# Changing a nanobody against a DUF2155 protein

The target is a DUF2155 domain-containing protein from Rhodobacterales. Its site combines strands and loops, mixing acidic and hydrophobic side chains.

Target sequence: MKVTCICVAGPPGQSETSANVSGDVITVGGVSFDLSDVPDGGFAEPEGENHPFIGRIERIDGELHVQVRWFFFEATAEPDQSVVPPTLTVASGPVPDPIVRKPQTGEVAA

Starting nanobody: QVQLVESGGGVVQPGRSLRLSCAASGFIDSDDTMGWYRQAPGKQRELVASISIRTGETNYADSVKGRFTISRDNSKNTMYLQMNSLKPEDTAVYYCATIRHLRSTGLRIGHWGQGTQVTVSS

A model of the two together, with the target as the first chain:
């Protein structure tokens, strides 16, 4: 599965987005979406606004392509993020953190 | 497997009419919707019109209301788009689609046809 992360700073109280892939199932923030019925050369459109997806979900050459709204804490992120939304190819397991993070070490001598 | 074949595209002058056809082969569920989408160069594919197979209920994009009419021949498994008063902004590749609503998942699942070019220019 190719996961494109549309990264946005979340509103106050919004936790960061996490996702996990298992075959044709993507779990986002603890909510699972089974995409196995999306045909090759076809698409899915989620109904309403109670979902994390941006635009259409497509299966291209057998592979699912999804765009996910990805909340992150701006204070933890480097200011110099890519202008192109990161795309992560995940066969199974957690989607890697799409954000370039600031070092965790403070002003203490390393 | 459903196969969708569009026809009836072409080059026409503004203000003229075209009729697109979409022949479907294979099984189409009575709970499915058929629709027309279009994609202009550099733009995303957008819904133009849809028709429910069960009820015949239609829906149109605001940009085509009053000019375009979707219809279906139940006996021929064929959908039509009558496009009247064509404008240059209607220039696009037009795609037929079948759309199934998966109530258990909240997804509308669709399959594309191959597309037919419509060009409106003087």
């Amino acid at each position: 599965m190719k996961v494109t992360c549309i990264c946005v700073a979340g509103p106050p109280g919004q936790s960061e987005t996490s996702a996990n892939v298992s075959g044709d199932v993507i779990t986002v923030g603890g909510v699972s979406f089974d995409l196995s019925d999306v045909p090759d050369g076809g698409f899915a459109e989620p109904e309403g606004e109670n979902h994390p997806f941006i635009g259409r979900i497509e299966r291209i050459d057998g592979e699912l392509h999804v765009q996910v709204r990805w909340f992150f804490f701006e204070a933890t992120a480097e200011p110099d993020q890519s202008v192109v939304p990161p795309t992560l190819t995940v066969a199974s397991g957690p989607v890697p953190d799409p954000i370039v993070r600031k070092p965790q070490t403070g002003e203490v001598a390393a | 497997q459903v196969q969708l074949v569009e026809s009836g595209g072409g080059v026409v002058q503004p203000g003229r009419s075209l009729r697109l056809s979409c022949a479907a082969s294979g099984f189409i569920d009575s709970d499915d919707t058929m629709g027309w989408y279009r994609q202009a160069p550099g733009k995303q594919r957008e819904l133009v019109a849809s028709i429910s197979i069960r009820t015949g209920e239609t829906n149109y994009a605001d940009s085509v209301k009053g000019r375009f009419t979707i219809s279906r021949d139940n006996s021929k498994n064929t959908m039509y788009l009558q496009m009247n008063s064509l404008k240059p902004e209607d220039t696009a590749v037009y795609y037929c689609a079948t759309i199934r609503h998966l109530r258990s998942t909240g997804l509308r699942i669709g399959h594309w046809g191959q597309g037919t070019q419509v060009t409106v220019s003087s």

Numbering is sequential along each chain, and residues belong to the nanobody unless marked as the target's. In CDR3, Gly106, Arg108 and Gly110 form backbone-to-backbone hydrogen bonds with target Glu47, Glu45 and Phe43, respectively. All structures and shifts in binding are computed, with no experiment to confirm them.

Each round modifies the current lead, initially the starting nanobody.

## Round 1: histidine 101 to tyrosine, arginine 108 to serine, glycine 110 to valine, histidine 111 to tryptophan

Problem: What does reworking CDR3 do?

Solution: Predicted binding is reduced, with no reliable pose. Serine cannot keep Arg108's salt bridge to target Glu45, and His101's hydrogen bond to target Glu47 is at risk, but no change is isolated.

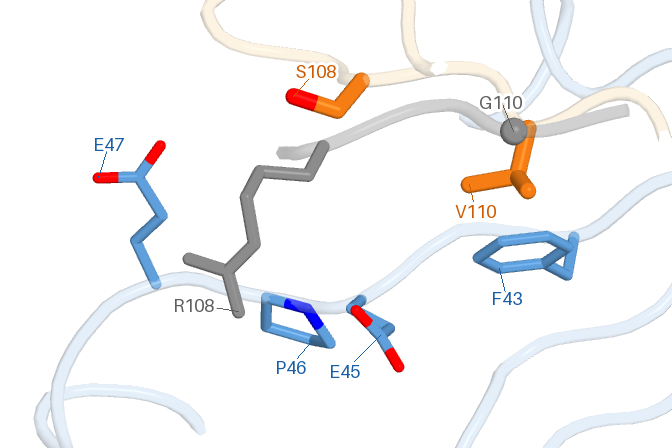
Ser108 and Val110 overlaid on the earlier pose near target Phe43 and Glu45 (old side chains gray, new orange, target blue). The close-ups each come from a single predicted structure, whose polar contacts are dashed; the text counts only contacts that most of the models share.

## Round 2: isoleucine 109 to arginine, glycine 110 to isoleucine

Problem: How do added charge and bulk fare?

Solution: The variant scores below the lead and cannot be placed confidently. Ile109 rests against target Val38, Pro39 and Ala44, a nonpolar patch that probably suits arginine poorly.

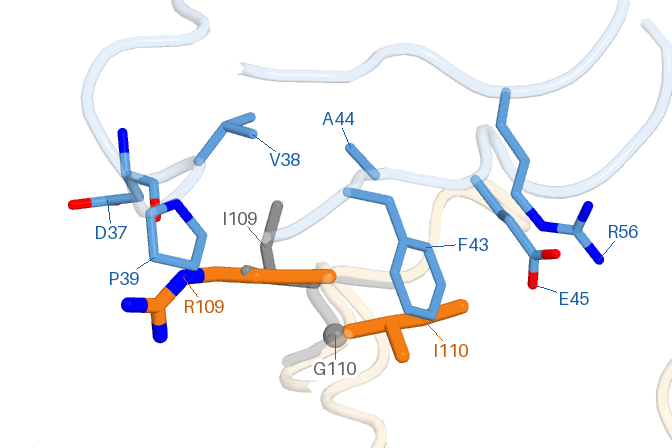
Arg109 and Ile110 overlaid on the earlier pose near target Val38 and Phe43.

## Round 3: arginine 108 to tyrosine, glycine 110 to leucine

Problem: Do large uncharged side chains help?

Solution: They reduce predicted binding and leave the pose uncertain. Tyrosine lacks the charge that pairs with target Glu45, while leucine may crowd the backbone bond to target Phe43.

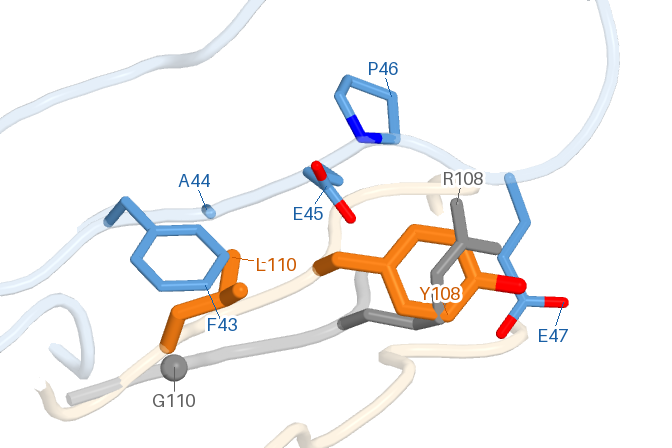
Tyr108 and Leu110 overlaid on the earlier pose near target Phe43 and Glu45.

## Round 4: arginine 108 to aspartate, isoleucine 109 to serine

Problem: What about short polar side chains?

Solution: This pair scores below the lead, without a dependable pose. Aspartate may repel target Glu45 and Glu47, and serine offers the nonpolar patch little.

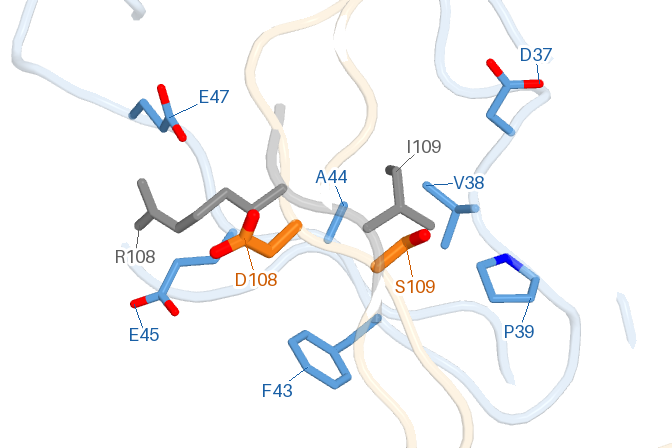
The changes to Asp108 and Ser109, with target Val38, Glu45 and Glu47.

## Round 5: isoleucine 99 to tryptophan

Problem: Does a large ring suit early CDR3?

Solution: Predicted binding is improved, making this the current lead. Ile99 has no stable contact, whereas tryptophan grazes target Phe43, perhaps helping to cover its ring. Packing against target Asp37 shifts from Leu102 to Ile109.

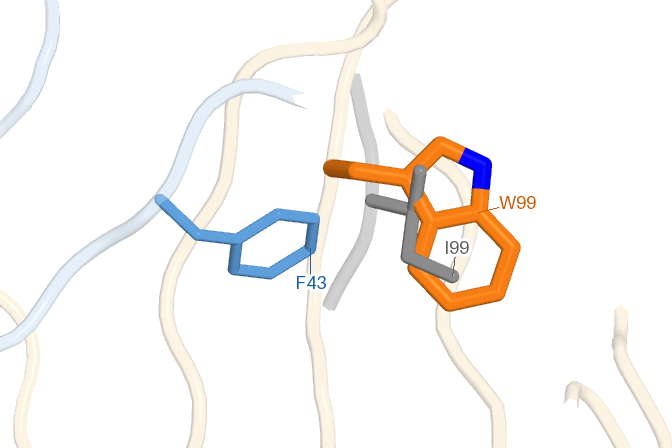
Isoleucine 99 to tryptophan, with target Phe43.

## Round 6: aspartate 29 to phenylalanine

Problem: Does this CDR1 position matter?

Solution: The variant scores far below the lead and has no trustworthy pose. Asp29 makes no steady target contact, so contacts do not explain the drop.

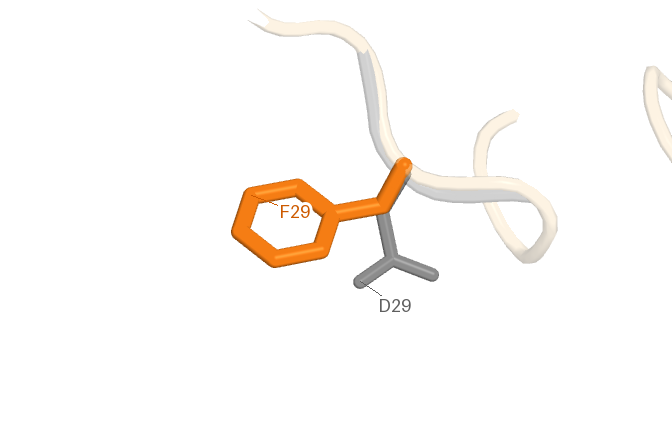
Aspartate 29 to phenylalanine overlaid on the earlier pose, with no target residue nearby.

## Round 7: histidine 101 to glycine, isoleucine 109 to valine

Problem: What does trimming these side chains do?

Solution: Predicted binding is reduced, and placement is uncertain. Glycine removes the ring that lies against target Glu47, while valine shortens the reach toward target Asp37, Val38 and Ala44.

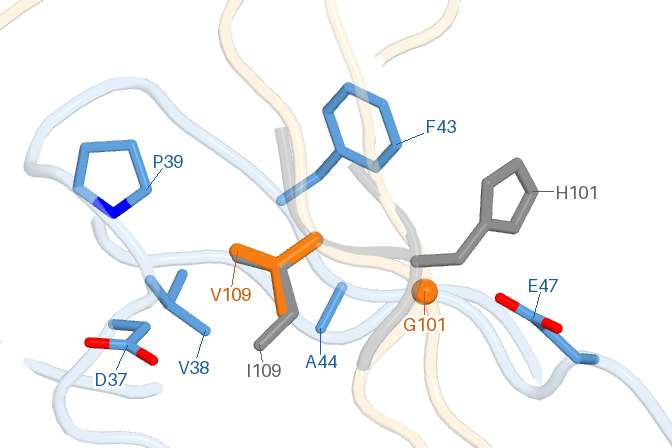
The changes to Gly101 and Val109, with target Val38 and Glu47.

## Round 8: alanine 97 to isoleucine, threonine 98 to valine, glycine 106 to lysine, leucine 107 to histidine

Problem: How does this CDR3 combination fare?

Solution: It scores far below the lead, with no clear pose. Lysine may disturb Gly106's backbone pairing with target Glu47, and polar histidine may replace leucine poorly against target Pro46.

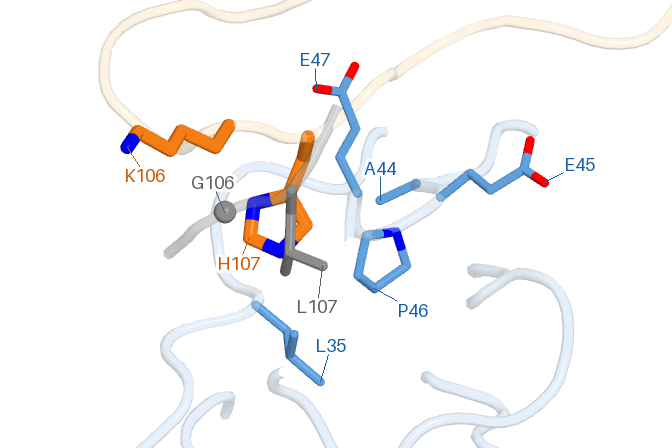
The changes to Lys106 and His107, with target Pro46 and Glu47.

## Round 9: isoleucine 53 to serine, arginine 54 to serine, glycine 106 to serine, isoleucine 109 to valine

Problem: What happens when CDR2 and CDR3 change together?

Solution: Predicted binding is reduced. Positions 53 and 54 remain without steady contacts, and Ser106 keeps the backbone bond. Val109 holds target Val38 and Ala44 but cedes target Asp37 to Leu102. These modest shifts reveal no clear cause.

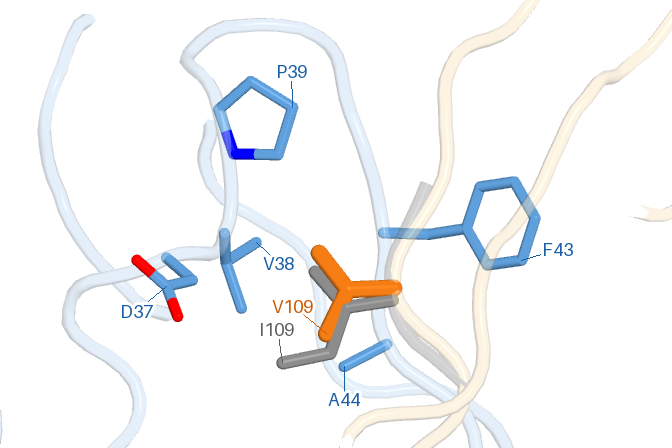
Isoleucine 109 to valine, with target Asp37, Val38 and Ala44.

## Round 10: glycine 110 to asparagine

Problem: Does position 110 welcome a polar side chain?

Solution: Predicted binding is sharply reduced, and no convincing pose emerges. Pairing with the backbone of target Phe43 probably depends on glycine's size or flexibility, consistent with rounds 1 to 3.

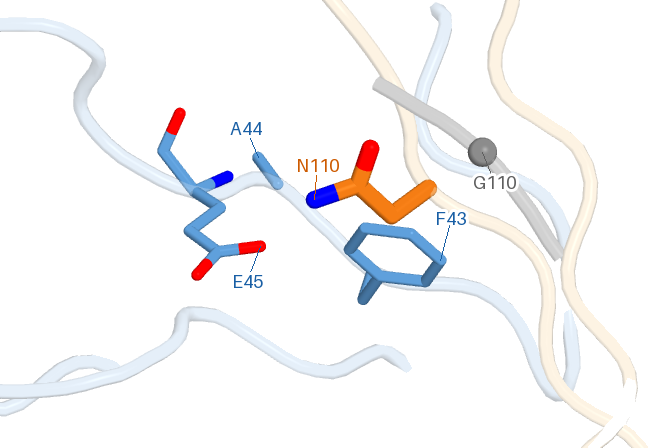
Glycine 110 to asparagine overlaid on the earlier pose near target Phe43.

## Round 11: tryptophan 99 to methionine, leucine 107 to phenylalanine, arginine 108 to serine, isoleucine 109 to phenylalanine

Problem: What does redistributing aromatic rings do?

Solution: The design scores below the lead. Yet Met99 packs against target Phe43, Phe109 keeps isoleucine's partners, and Phe107 reaches beyond target Pro46 to residues including target Phe33, Leu35 and Phe53. Ser108 hydrogen-bonds to target Glu47 but loses the salt bridge. Broader packing does not guarantee a gain.

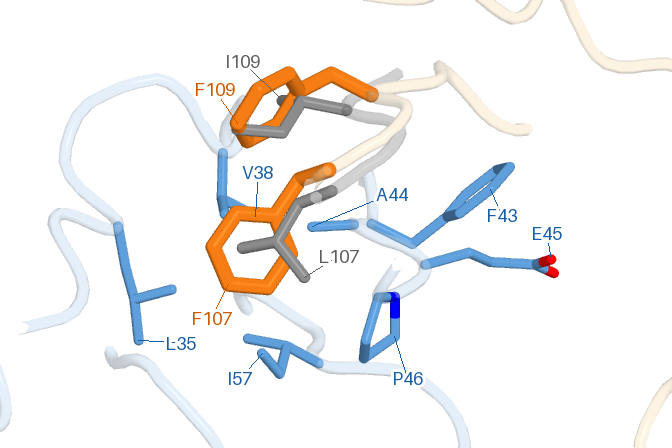
The changes to Phe107 and Phe109, with target Leu35, Val38 and Pro46.

## Round 12: histidine 111 to tyrosine

Problem: Is a larger ring useful here?

Solution: Tyrosine reduces predicted binding. Both rings lie against target Pro39, so the contacts leave the difference unexplained.

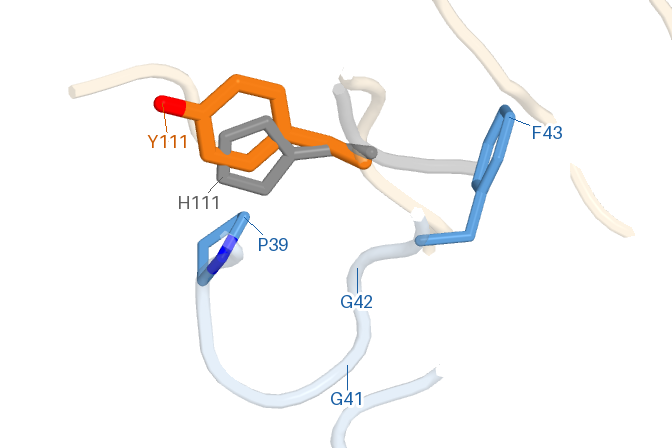
Histidine 111 to tyrosine, with target Pro39.

## Round 13: aspartate 32 to asparagine, isoleucine 53 to serine, arginine 108 to lysine, isoleucine 109 to valine

Problem: How do mostly conservative changes fare?

Solution: Together they score below the lead, with the pose unresolved. Lysine keeps the charge but may not reproduce arginine's fit against target Glu45 and Glu47. The other changes could also contribute.

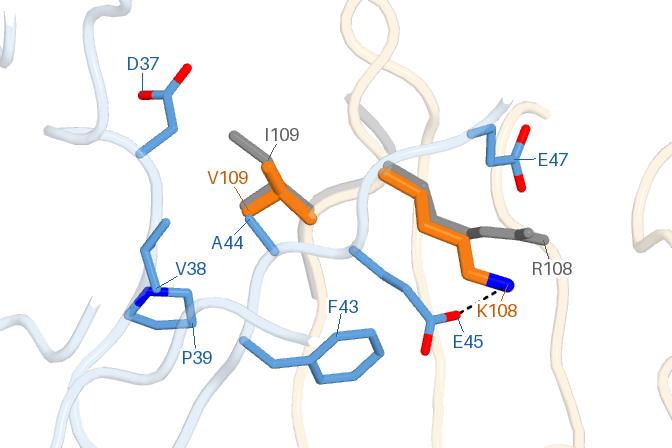
The changes to Lys108 and Val109, with target Val38 and Glu45.

## Round 14: arginine 108 to leucine

Problem: Does a hydrophobic side chain suit position 108?

Solution: Leucine scores far below the lead and yields no reliable placement. It cannot form the salt bridge to target Glu45, and probably sits badly beside acidic groups.

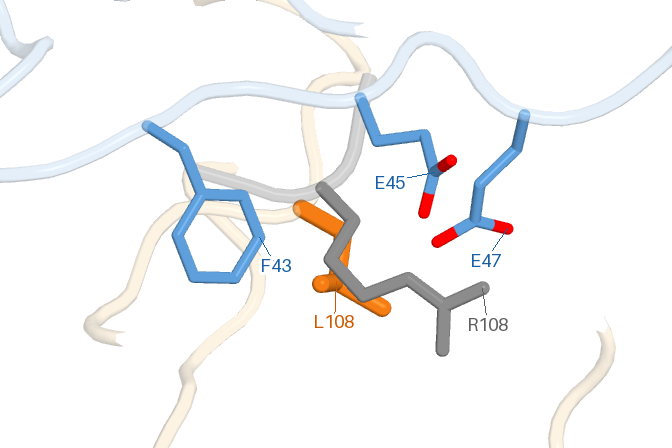
Arginine 108 to leucine, with target Glu45 and Glu47.

## Round 15: isoleucine 109 to arginine, histidine 111 to valine

Problem: What follows from changing both neighbors of Gly110?

Solution: Predicted binding is greatly reduced, with the pose in doubt. Charge probably suits target Val38 and Ala44 poorly, as suspected in round 2, though losing histidine's ring against target Pro39 may also matter.

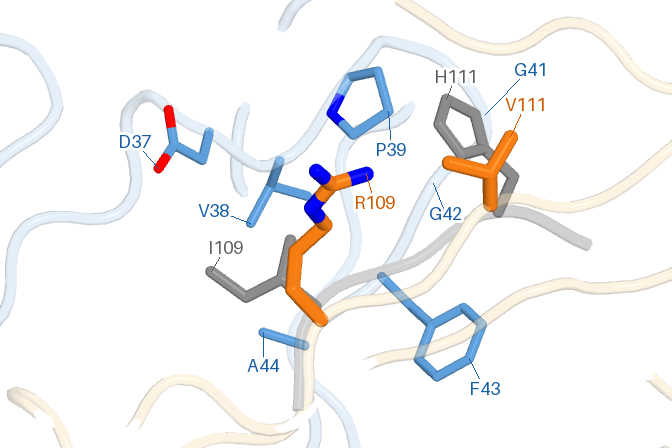
The changes to Arg109 and Val111, with target Val38, Pro39 and Ala44.

## Round 16: leucine 102 to histidine, arginine 108 to histidine

Problem: What do histidines do here?

Solution: Predicted binding is essentially unchanged, and the lead stays. His102 packs against target Asp37, which leucine only brushes. His108 loses the salt bridge but keeps the backbone bond and its packing against target Glu47. The bridge thus seems dispensable here, although His102 may compensate.

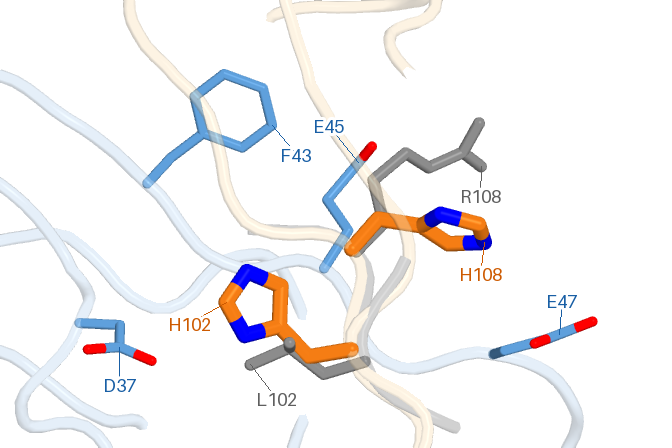
The changes to His102 and His108, with target Asp37, Glu45 and Glu47.

## Round 17: isoleucine 53 to serine, threonine 105 to glutamine

Problem: How do these polar replacements fare?

Solution: The pair scores above the lead and is carried forward. Thr105 only skims target Phe33 and Asp34, whereas the longer glutamine packs against both and hydrogen-bonds to the latter's backbone. That plausibly helps, but Ser53, still without steady contact, may contribute too.

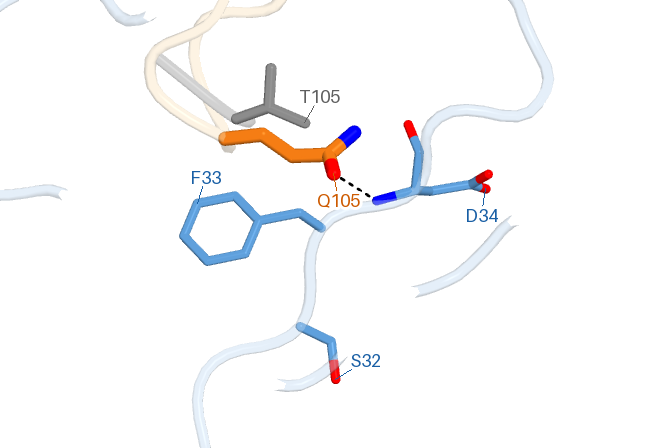
Threonine 105 to glutamine, with target Phe33 and Asp34.

## Round 18: isoleucine 28 to threonine, glutamine 105 to threonine, arginine 108 to leucine, isoleucine 109 to valine

Problem: What do these smaller side chains do?

Solution: Predicted binding is strongly reduced, leaving no credible pose. The set repeats round 14's change beside target Glu45 and removes the glutamine that reaches target Asp34, both likely costs.

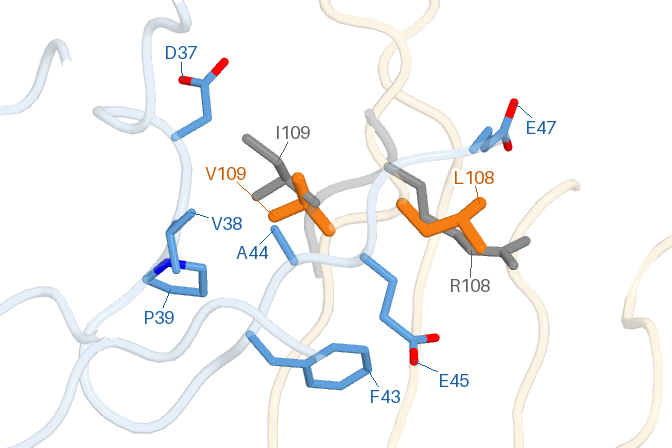
The changes to Leu108 and Val109, with target Val38 and Glu45.

## Round 19: aspartate 32 to tyrosine, threonine 33 to serine, threonine 55 to glycine, isoleucine 109 to valine

Problem: What happens when all three CDRs change?

Solution: Predicted binding is improved, and this becomes the current lead. Positions 32, 33 and 55 lack steady contacts before and after. Val109 keeps target Asp37 and Val38 but loses target Ala44, while Ala97 gains packing against target Phe43. The contacts single out no cause, and every earlier combination containing Val109 scores below its lead.

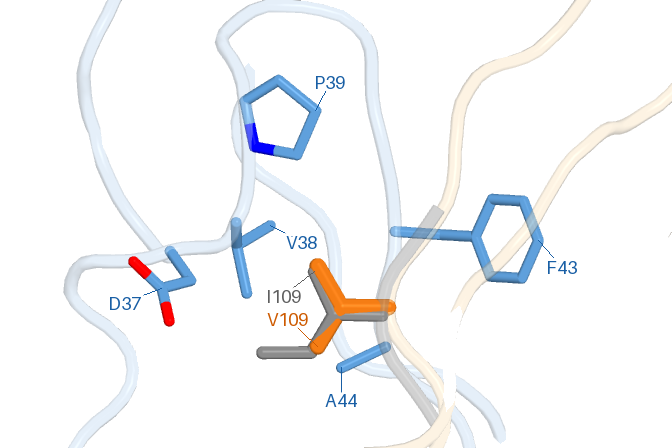
Isoleucine 109 to valine, with target Asp37, Val38 and Ala44.

## What this target wants

The best design carries the changes from rounds 5, 17 and 19. It scores far above the start, and its interface is predicted with moderate confidence.

Final nanobody: QVQLVESGGGVVQPGRSLRLSCAASGFIDSDYSMGWYRQAPGKQRELVASISSRGGETNYADSVKGRFTISRDNSKNTMYLQMNSLKPEDTAVYYCATWRHLRSQGLRVGHWGQGTQVTVSS

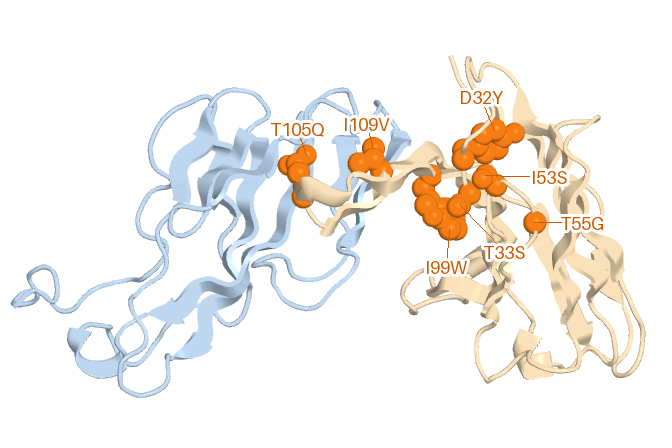
The final complex, with the target pale blue, the nanobody pale orange and changed side chains as orange spheres.

The predictions favor a CDR3 that pairs its backbone with the target through positions 106, 108 and 110, with glycine at 110. Beside target Glu45 and Glu47, they favor keeping His101 and Arg108, though histidine at 108 is tolerated alongside His102. Position 109 suits isoleucine or, in the final combination, valine against target Val38, while Leu107 and His111 cover target Pro46 and Pro39.

Around this core, the predictions favor tryptophan at 99 against target Phe43 and, less certainly, glutamine at 105 reaching target Asp34. They argue against side chains at 110, leucine at 108, tyrosine at 111, phenylalanine at 29 and probably arginine at 109.